# Designing a nanobody against the strands of Cas2

How does a binder cover exposed hydrophobic side chains while satisfying the polar groups between them? That is the problem posed by this site on the CRISPR-associated endoribonuclease Cas2 from Halobacteria. Its strands present valine, isoleucine, methionine and tyrosine beside arginine and acidic residues, so shielding the greasy surface risks taking water away from a charge.

Target sequence: MVYVVAVYDVEADRTRLFLNFLRRYLTHVQNSVFEGEITDGDLEEVKGQLDSMLEPGESVIVYRMSSEQYVSRTVYGDDPTEDSQFL

Starting nanobody: QVQLQESGGGLEQPGGSLRLSCATSGVLSSFAALGWYRQAPGKQRELVATFFGERLIFYADFVEGRFTISRDNAKNTVYLQMNGLRPEDTAVYYCHAEKFIKGKAATAEYWGQGTQVTVSS

The predicted pose of the binder on its target:
Amino acid sequence: MVYVVAVYDVEADRTRLFLNFLRRYLTHVQNSVFEGEITDGDLEEVKGQLDSMLEPGESVIVYRMSSEQYVSRTVYGDDPTEDSQFL
Amino acid sequence: QVQLQESGGGLEQPGGSLRLSCATSGVLSSFAALGWYRQAPGKQRELVATFFGERLIFYADFVEGRFTISRDNAKNTVYLQMNGLRPEDTAVYYCHAEKFIKGKAATAEYWGQGTQVTVSS
């Protein structure tokens, strides 16, 4: 189990798509912000599904945190001319 | 470009208090993350406290309820109230912000210059 926070920047007409998806795994806190504990397996599933959902110029930041301190940060999304953060 | 300016560091006794301020040149609601890290000599920089978005707050476990992060949107300023200071809190404290880069699947990170907090042993 890891604690994560997900913050996303997607087109306004697509926010409901990400809300409906992320609420299956995490708790909605406010506009474009989700948080909660998730298994590593479910987090890998989330990463895989985000890869198929995100359009160019859209992204999700996932902050992975232990109960004690910040662990890592991953940005999901792709610009075809830049390094991809999709998994 | 966002600029971050910390202030409020200094020398304190164990059990004392300090309030750190970070003035930002950006609108606070535009940050994906906004908060405080610290780095002691010979150690890696570590998260102390941060906002994610406007309302979600995370504290590192070592804070143990002694520190409180807050913000004043009208002044574009984030604060760290530090109570019950201990010698192990001695470090340079950095303001940190992260924003999405518009039109890219990327973010920009911004760091202040740091403010020294020293707690005598």

All structures and binding outcomes here are computed predictions, not measurements. Numbering runs sequentially along each chain, without an antibody scheme. Mutations are always in the binder and are made on the working design, the best so far.

## 1. A33S and R55I

Q: Binder A33 in CDR1 rests on target Y63, and binder R55 in CDR2 makes a backbone hydrogen bond to target Q30. What do serine and isoleucine do?

A: Predicted binding is improved, and both mutations are kept. S33 adds a hydrogen bond to target Y63, while I55 keeps the backbone bond and packs against target V29 and Q30. Either gain could be responsible.

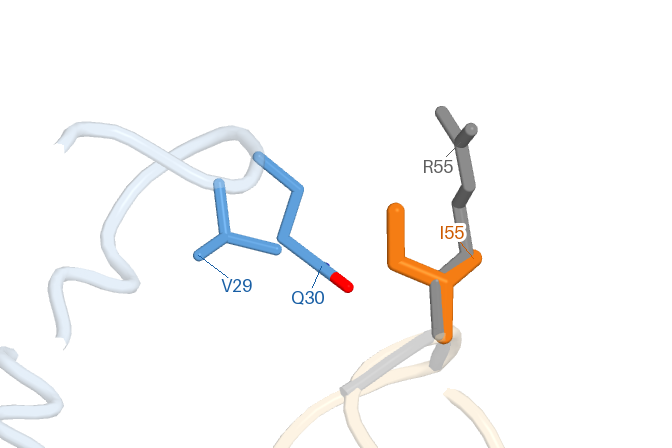
R55I beside target V29 and Q30, with the old side chain gray, the new one orange and target residues blue. Only one of the repeated predictions is pictured each time, with dashes for its possible hydrogen bonds; the text goes by what most predictions agree on, which may be fewer bonds.

## 2. E54S, F100Y, A105Y and A106K

Q: Binder E54 makes a backbone hydrogen bond to target Q30. In CDR3, F100 covers target V7, Y8, D9, S59 and I61, A105 meets target G77 and D78, and A106 grazes target S59. What if all four change?

A: Predicted binding is greatly reduced, and the working design stands. No reliable pose emerges, so contacts cannot identify the cause.

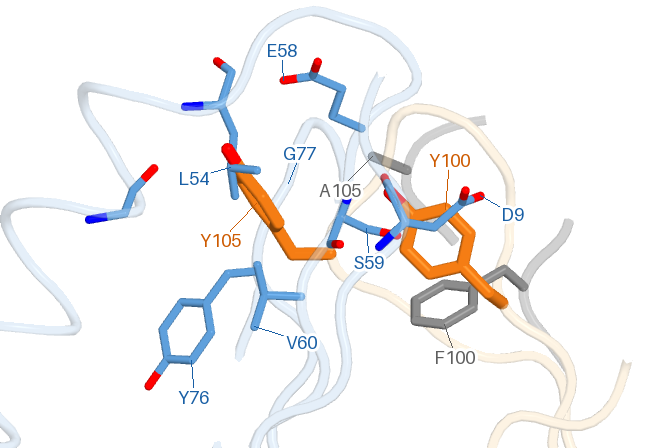
F100Y and A105Y laid onto the earlier pose, near target D9, S59, Y76 and G77.

## 3. F52Y

Q: Binder F52 lies against target V5, Y63 and M65. What does an added hydroxyl do?

A: It reduces predicted binding, so F52 stays. Tyrosine touches the same residues, but the pose shifts: CDR2 gains backbone hydrogen bonds to target T74 and Y76, while binder S33 loses its bond to target Y63. This largely hydrophobic patch probably accommodates a hydroxyl poorly.

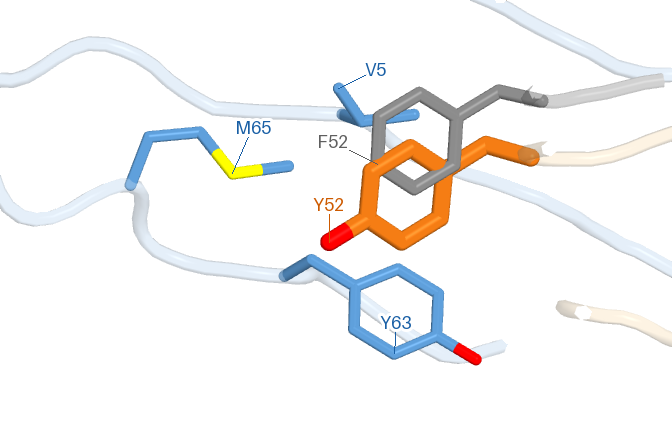
F52Y with target V5, Y63 and M65.

## 4. G103T

Q: Binder G103 only brushes target G57. How does threonine fare here?

A: Predicted binding is essentially unchanged, and the mutation is dropped. T103 finds no lasting partner, which may explain the indifference, although binder K102 gains a salt bridge to target D9.

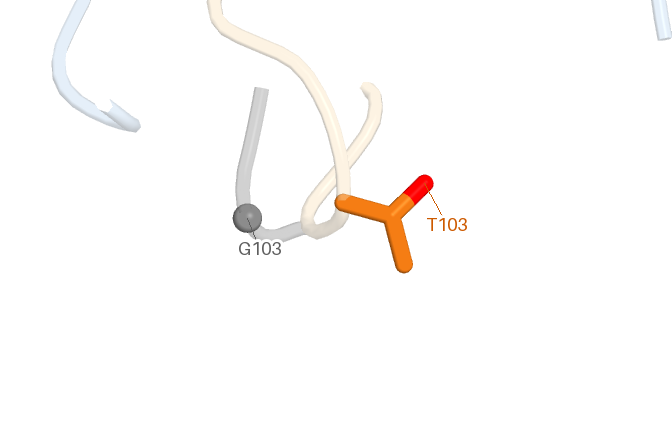
G103T, with no target residue near enough to draw.

## 5. A105G

Q: Binder A105 sits against target G77 and D78. What follows from removing its methyl group?

A: Predicted binding improves, and G105 joins the working design. Its backbone now hydrogen-bonds to that of target G57. Glycine's small size and flexibility may let the loop settle into this arrangement.

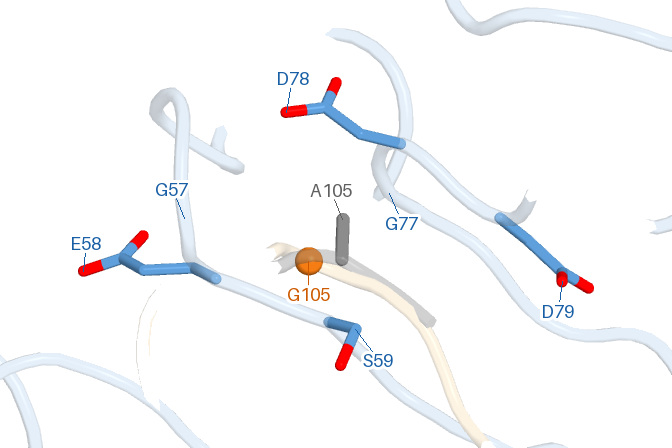
A105G among target G57, S59, G77 and D78.

## 6. A108G

Q: Binder A108 has no persistent target contact. What does glycine do here?

A: It leaves predicted binding about the same, and A108 stays. Glycine makes no steady contact either, so the extra flexibility apparently buys nothing.

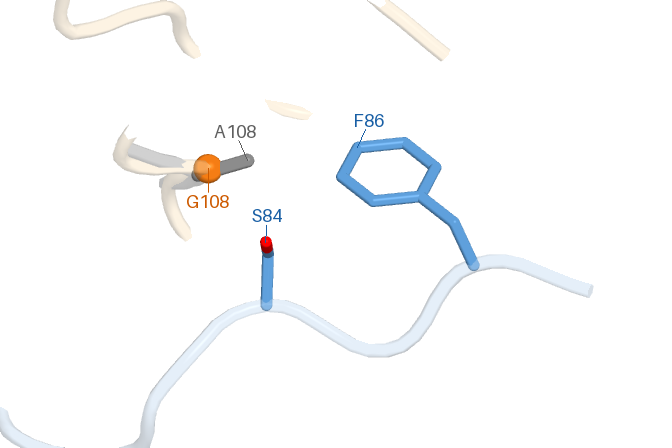
A108G near target S84 and F86.

## 7. F52I, F100P, A106V and E109D

Q: Binder F52 and F100 cover the patches around target V5 and V7, binder A106 skims target S59, and binder E109 forms a salt bridge with target R73. How do these replacements fare together?

A: Predicted binding falls sharply, and none is kept. There is no dependable pose to inspect. Losing two aromatic rings and constraining CDR3 with proline are plausible causes.

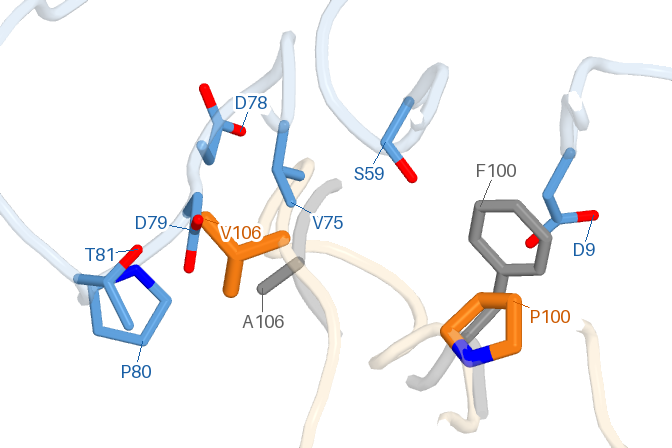
F100P and A106V overlaid on the earlier pose, near target D9, S59 and D79.

## 8. F100L

Q: Binder F100 spans target V7, Y8, D9, S59 and I61. What happens with leucine?

A: Predicted binding is reduced, so F100 remains. Leucine reaches the same residues, but its smaller, branched side chain probably covers them less closely than a flat ring.

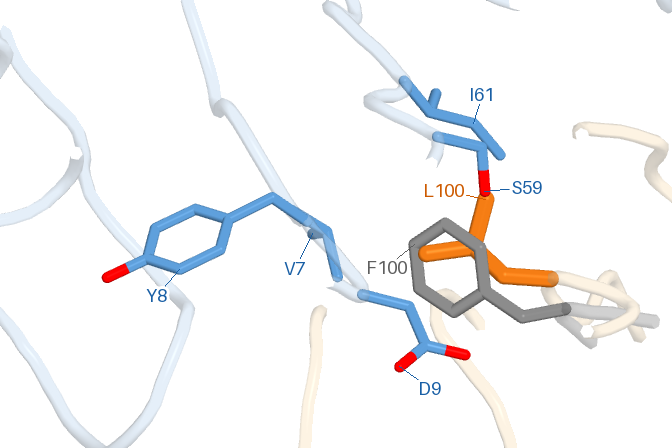
F100L against target V7, Y8, D9, S59 and I61.

## 9. I55T and F100M

Q: Binder I55 leans on target V29 and Q30, and binder F100 on the patch around target V7. What do threonine and methionine bring?

A: The pair reduces predicted binding and is set aside. T55 trades its packing for another hydrogen bond to target Q30, M100 keeps the ring's neighbors, and binder S33 loses its packing on target Y63. Poorer hydrophobic coverage at either mutated position could be responsible.

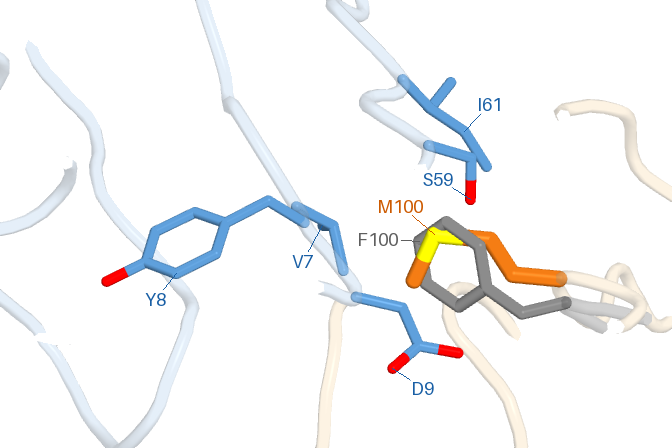
F100M with target V7, Y8, D9, S59 and I61.

## 10. S33R, L56W, E98D and F100Y

Q: Binder S33 and E98 hydrogen-bond to target Y63, and E98 also pairs with target R73. Binder L56 touches target V5, V29 and E35, while binder F100 covers target V7 and its neighbors. What is the combined effect?

A: Predicted binding is much reduced, and all four are discarded. No credible pose is found. Three larger side chains may crowd the interface, and aspartate may fall short of its partners.

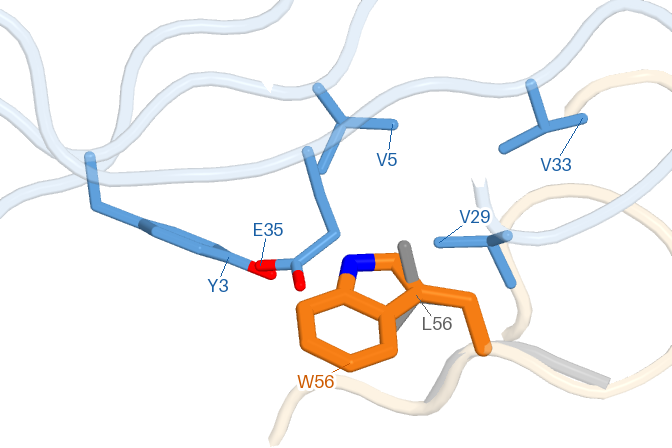
L56W placed on the earlier pose, beside target V5, V29 and E35.

## 11. S33T, E54Q, I55E and F58R

Q: Binder S33 bonds to target Y63, binder E54 and I55 to target Q30, and binder F58 packs against target Y3 and M65. How does this set perform?

A: Predicted binding drops steeply, so nothing carries forward. The backbone bonds to target Q30 survive, but T33 lacks the bond to target Y63, E55 loses target V29, and R58 loses target Y3. Placing charges on hydrophobic surface likely contributes.

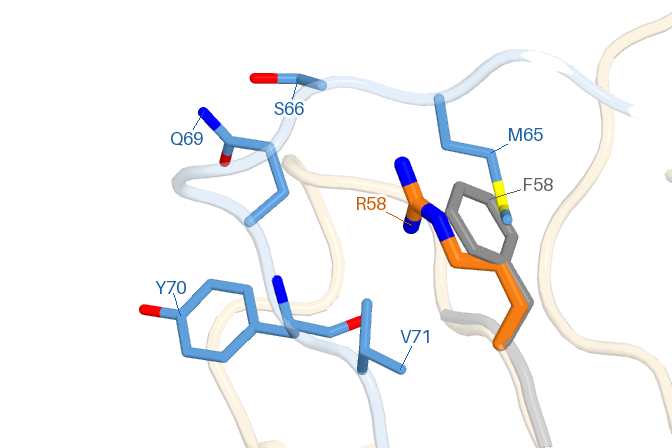
F58R near target M65, Q69 and V71, with the old binder laid onto the new pose.

## 12. F100Y

Q: Binder F100 contacts target V7, Y8, D9, S59 and I61. What does tyrosine do on its own?

A: Predicted binding is greatly reduced, and phenylalanine is retained. With no trustworthy pose, a crowded or unsatisfied hydroxyl is only an inference. This mutation alone could account for designs 2 and 10, though that does not clear their other mutations.

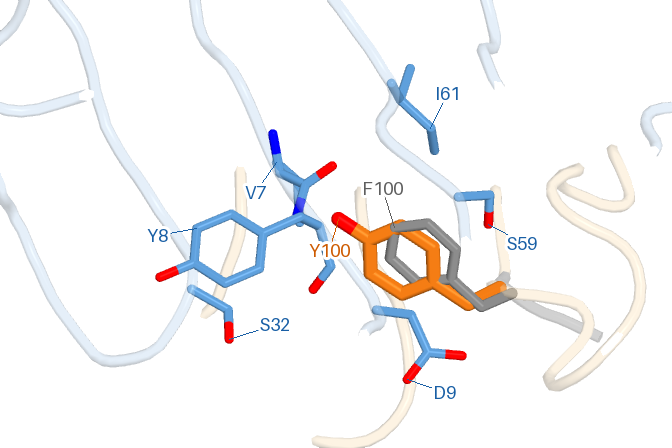
F100Y superimposed on the earlier pose, near target V7, D9, S32 and I61.

## 13. A106R

Q: Binder A106 lightly touches target S59. What does a long, positive side chain change?

A: Predicted binding is effectively unchanged, so the mutation is not adopted. R106 still only grazes target S59, apparently adding little, though binder G105 gains a backbone hydrogen bond to that residue.

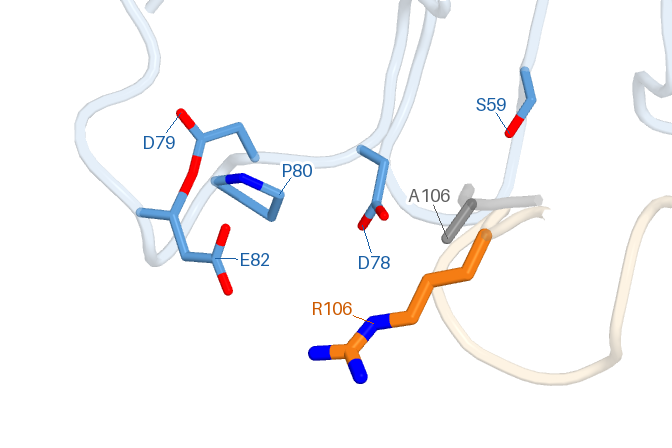
A106R near target S59, D78 and D79.

## 14. K99R, K104L, A106R and E109Q

Q: Binder K99 has no steady target partner, binder K104 and A106 brush target G57 and S59 respectively, and binder E109 makes a salt bridge with target R73. What comes of changing them together?

A: Predicted binding is improved, and all four enter the working design. R106 now forms a salt bridge with target D79, while Q109 packs against target R73 without the charge pairing. R99 still lacks a partner, and L104 skims target G57 and D78. The new bridge may help, but A106R alone is neutral, so credit belongs to the set.

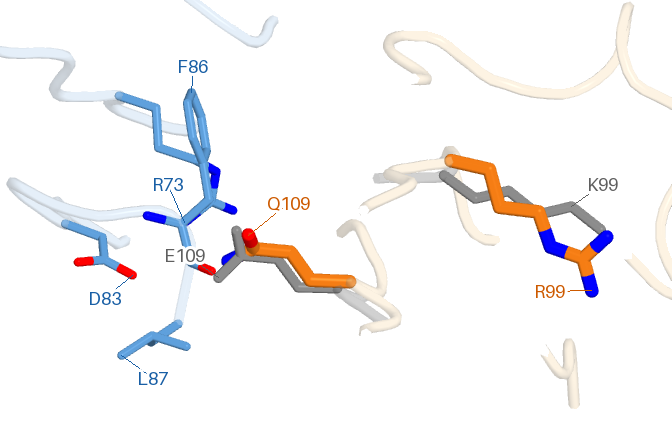
E109Q and K99R with target R73, D83, F86 and L87.

## 15. L56Q and E98L

Q: Binder L56 meets target V5, V29 and E35, while binder E98 bonds to target Y63 and R73. What if the first becomes polar and the second hydrophobic?

A: A large reduction in predicted binding rules out the pair. No convincing pose remains, but each mutation plausibly mismatches its surroundings: an amide beside valines, and a hydrocarbon beside arginine.

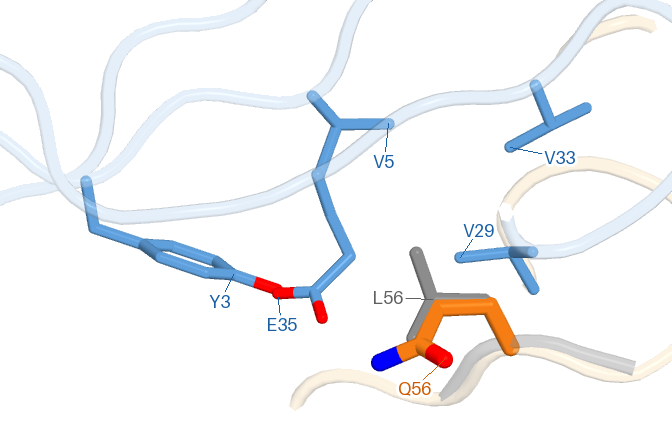
L56Q laid onto the earlier pose, near target V5, V29 and E35.

## 16. F100M and L104M

Q: Binder F100 covers the patch around target V7, and binder L104 barely reaches target G57 and D78. How do two methionines compare?

A: Predicted binding is reduced, and neither is kept. M100 adds target V60 to its contacts, M104 stays peripheral, and binder I55 stops packing against target Q30. As in design 9, a flexible chain may be a poor substitute for the ring, though neither design isolates F100M.

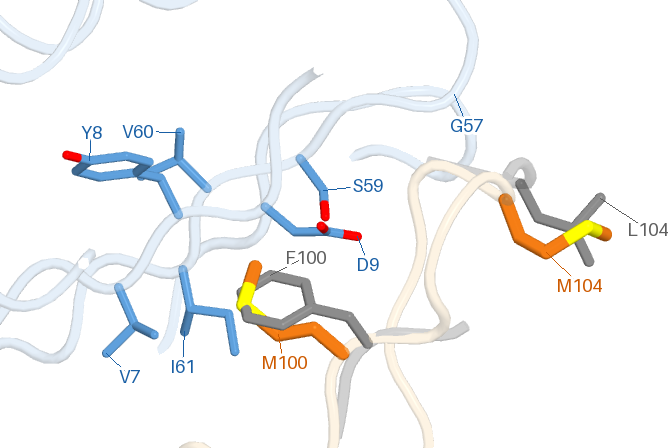
F100M and L104M with target V7, G57, V60 and I61.

## 17. F52Y and Q109L

Q: Binder F52 rests on target V5, Y63 and M65, and binder Q109 on target R73. What do tyrosine and leucine do?

A: They greatly reduce predicted binding and are dropped. Y52 keeps its neighbors, but L109 loses target R73, binder F58 leaves target Y3, and binder G105 loses a backbone bond to target D78. F52Y is already unfavorable in design 3, and Q109L may add to the cost.

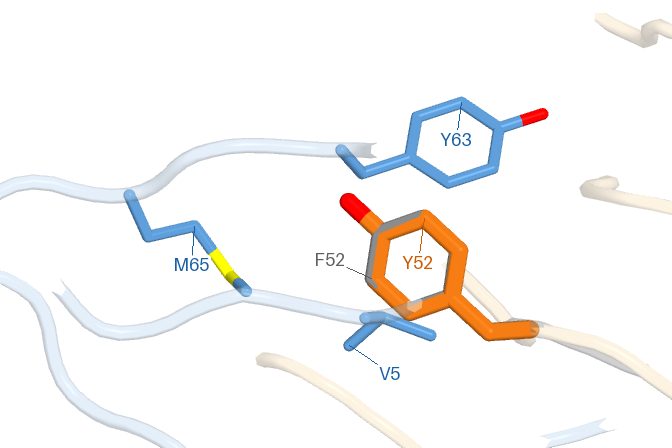
F52Y beside target V5, Y63 and M65, with the old binder laid onto the new pose.

## 18. A32S and I55L

Q: Binder A32 touches target V7, and binder I55 touches target V29 and Q30. What do a hydroxyl and a shifted branch do?

A: Predicted binding is reduced, leaving the working design in place. S32 gains a hydrogen bond to target Y63, but L55 loses target V29. The bond may not repay the lost packing or the cost of burying a hydroxyl.

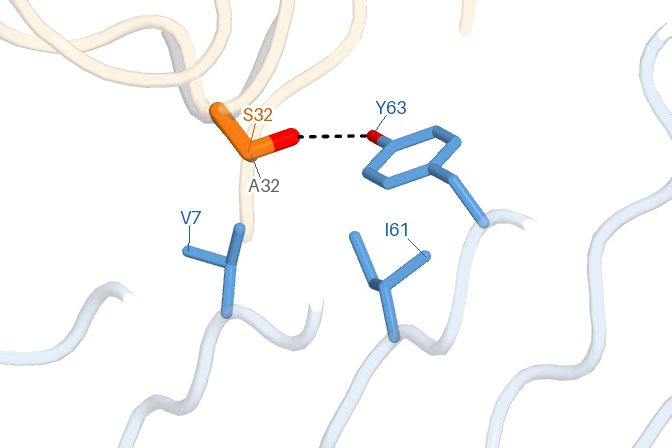
A32S with target V7, I61 and Y63.

## 19. E98Y

Q: Binder E98 lies against target I61, hydrogen-bonds to target Y63 and forms a salt bridge with target R73. How does an aromatic side chain fare?

A: Predicted binding is sharply reduced, so E98 stays. Tyrosine packs against target I61, R73 and V75 but makes neither polar interaction, and binder T107 and Q109 lose contacts with target R73. The carboxylate probably organizes this polar cluster.

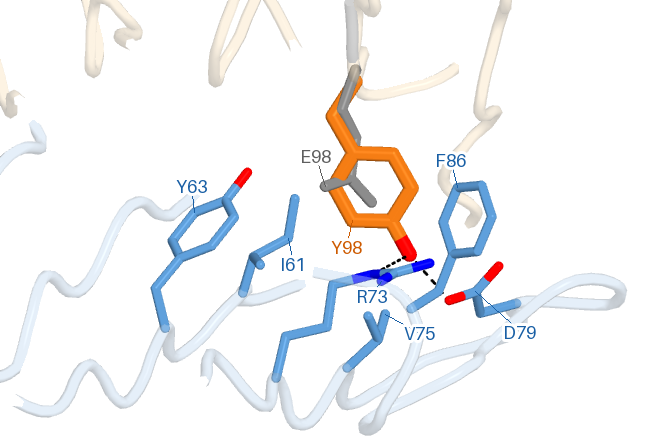
E98Y among target I61, Y63, R73 and V75.

## What this target wants from a binder

Design 14 is the best overall, carrying A33S, R55I, K99R, K104L, A105G, A106R and E109Q. Its predicted binding is greatly improved over the start, and its interface is modelled with moderate confidence.

Final sequence: QVQLQESGGGLEQPGGSLRLSCATSGVLSSFASLGWYRQAPGKQRELVATFFGEILIFYADFVEGRFTISRDNAKNTVYLQMNGLRPEDTAVYYCHAERFIKGLGRTAQYWGQGTQVTVSS

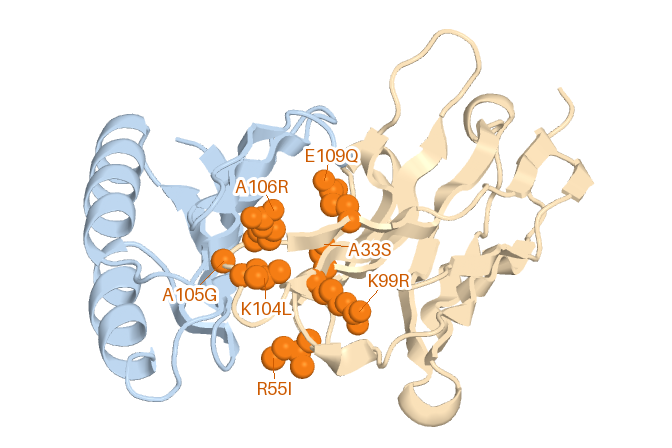
The final complex, with the target pale blue, the binder pale orange and side chains that differ from the start as orange spheres.

The predictions favor phenylalanine at binder positions 52 and 100, covering the patches around target V5 and V7, and glutamate at 98, linking target Y63 and R73. Single mutations support these choices, as they do glycine at 105, where the loop bonds backbone to backbone with the target.

Combined mutations suggest, less firmly, a small A32, a hydrogen-bonding S33 and hydrophobic I55, L56 and F58 in the binder. They also support binder R106 facing target D79, and a long polar side chain at 109 beside target R73.

The predictions disfavor hydroxyls on the two central phenylalanines, nonaromatic replacements at binder position 100, loss of the carboxylate at 98 and, more tentatively, charges in place of the hydrophobic CDR2 side chains.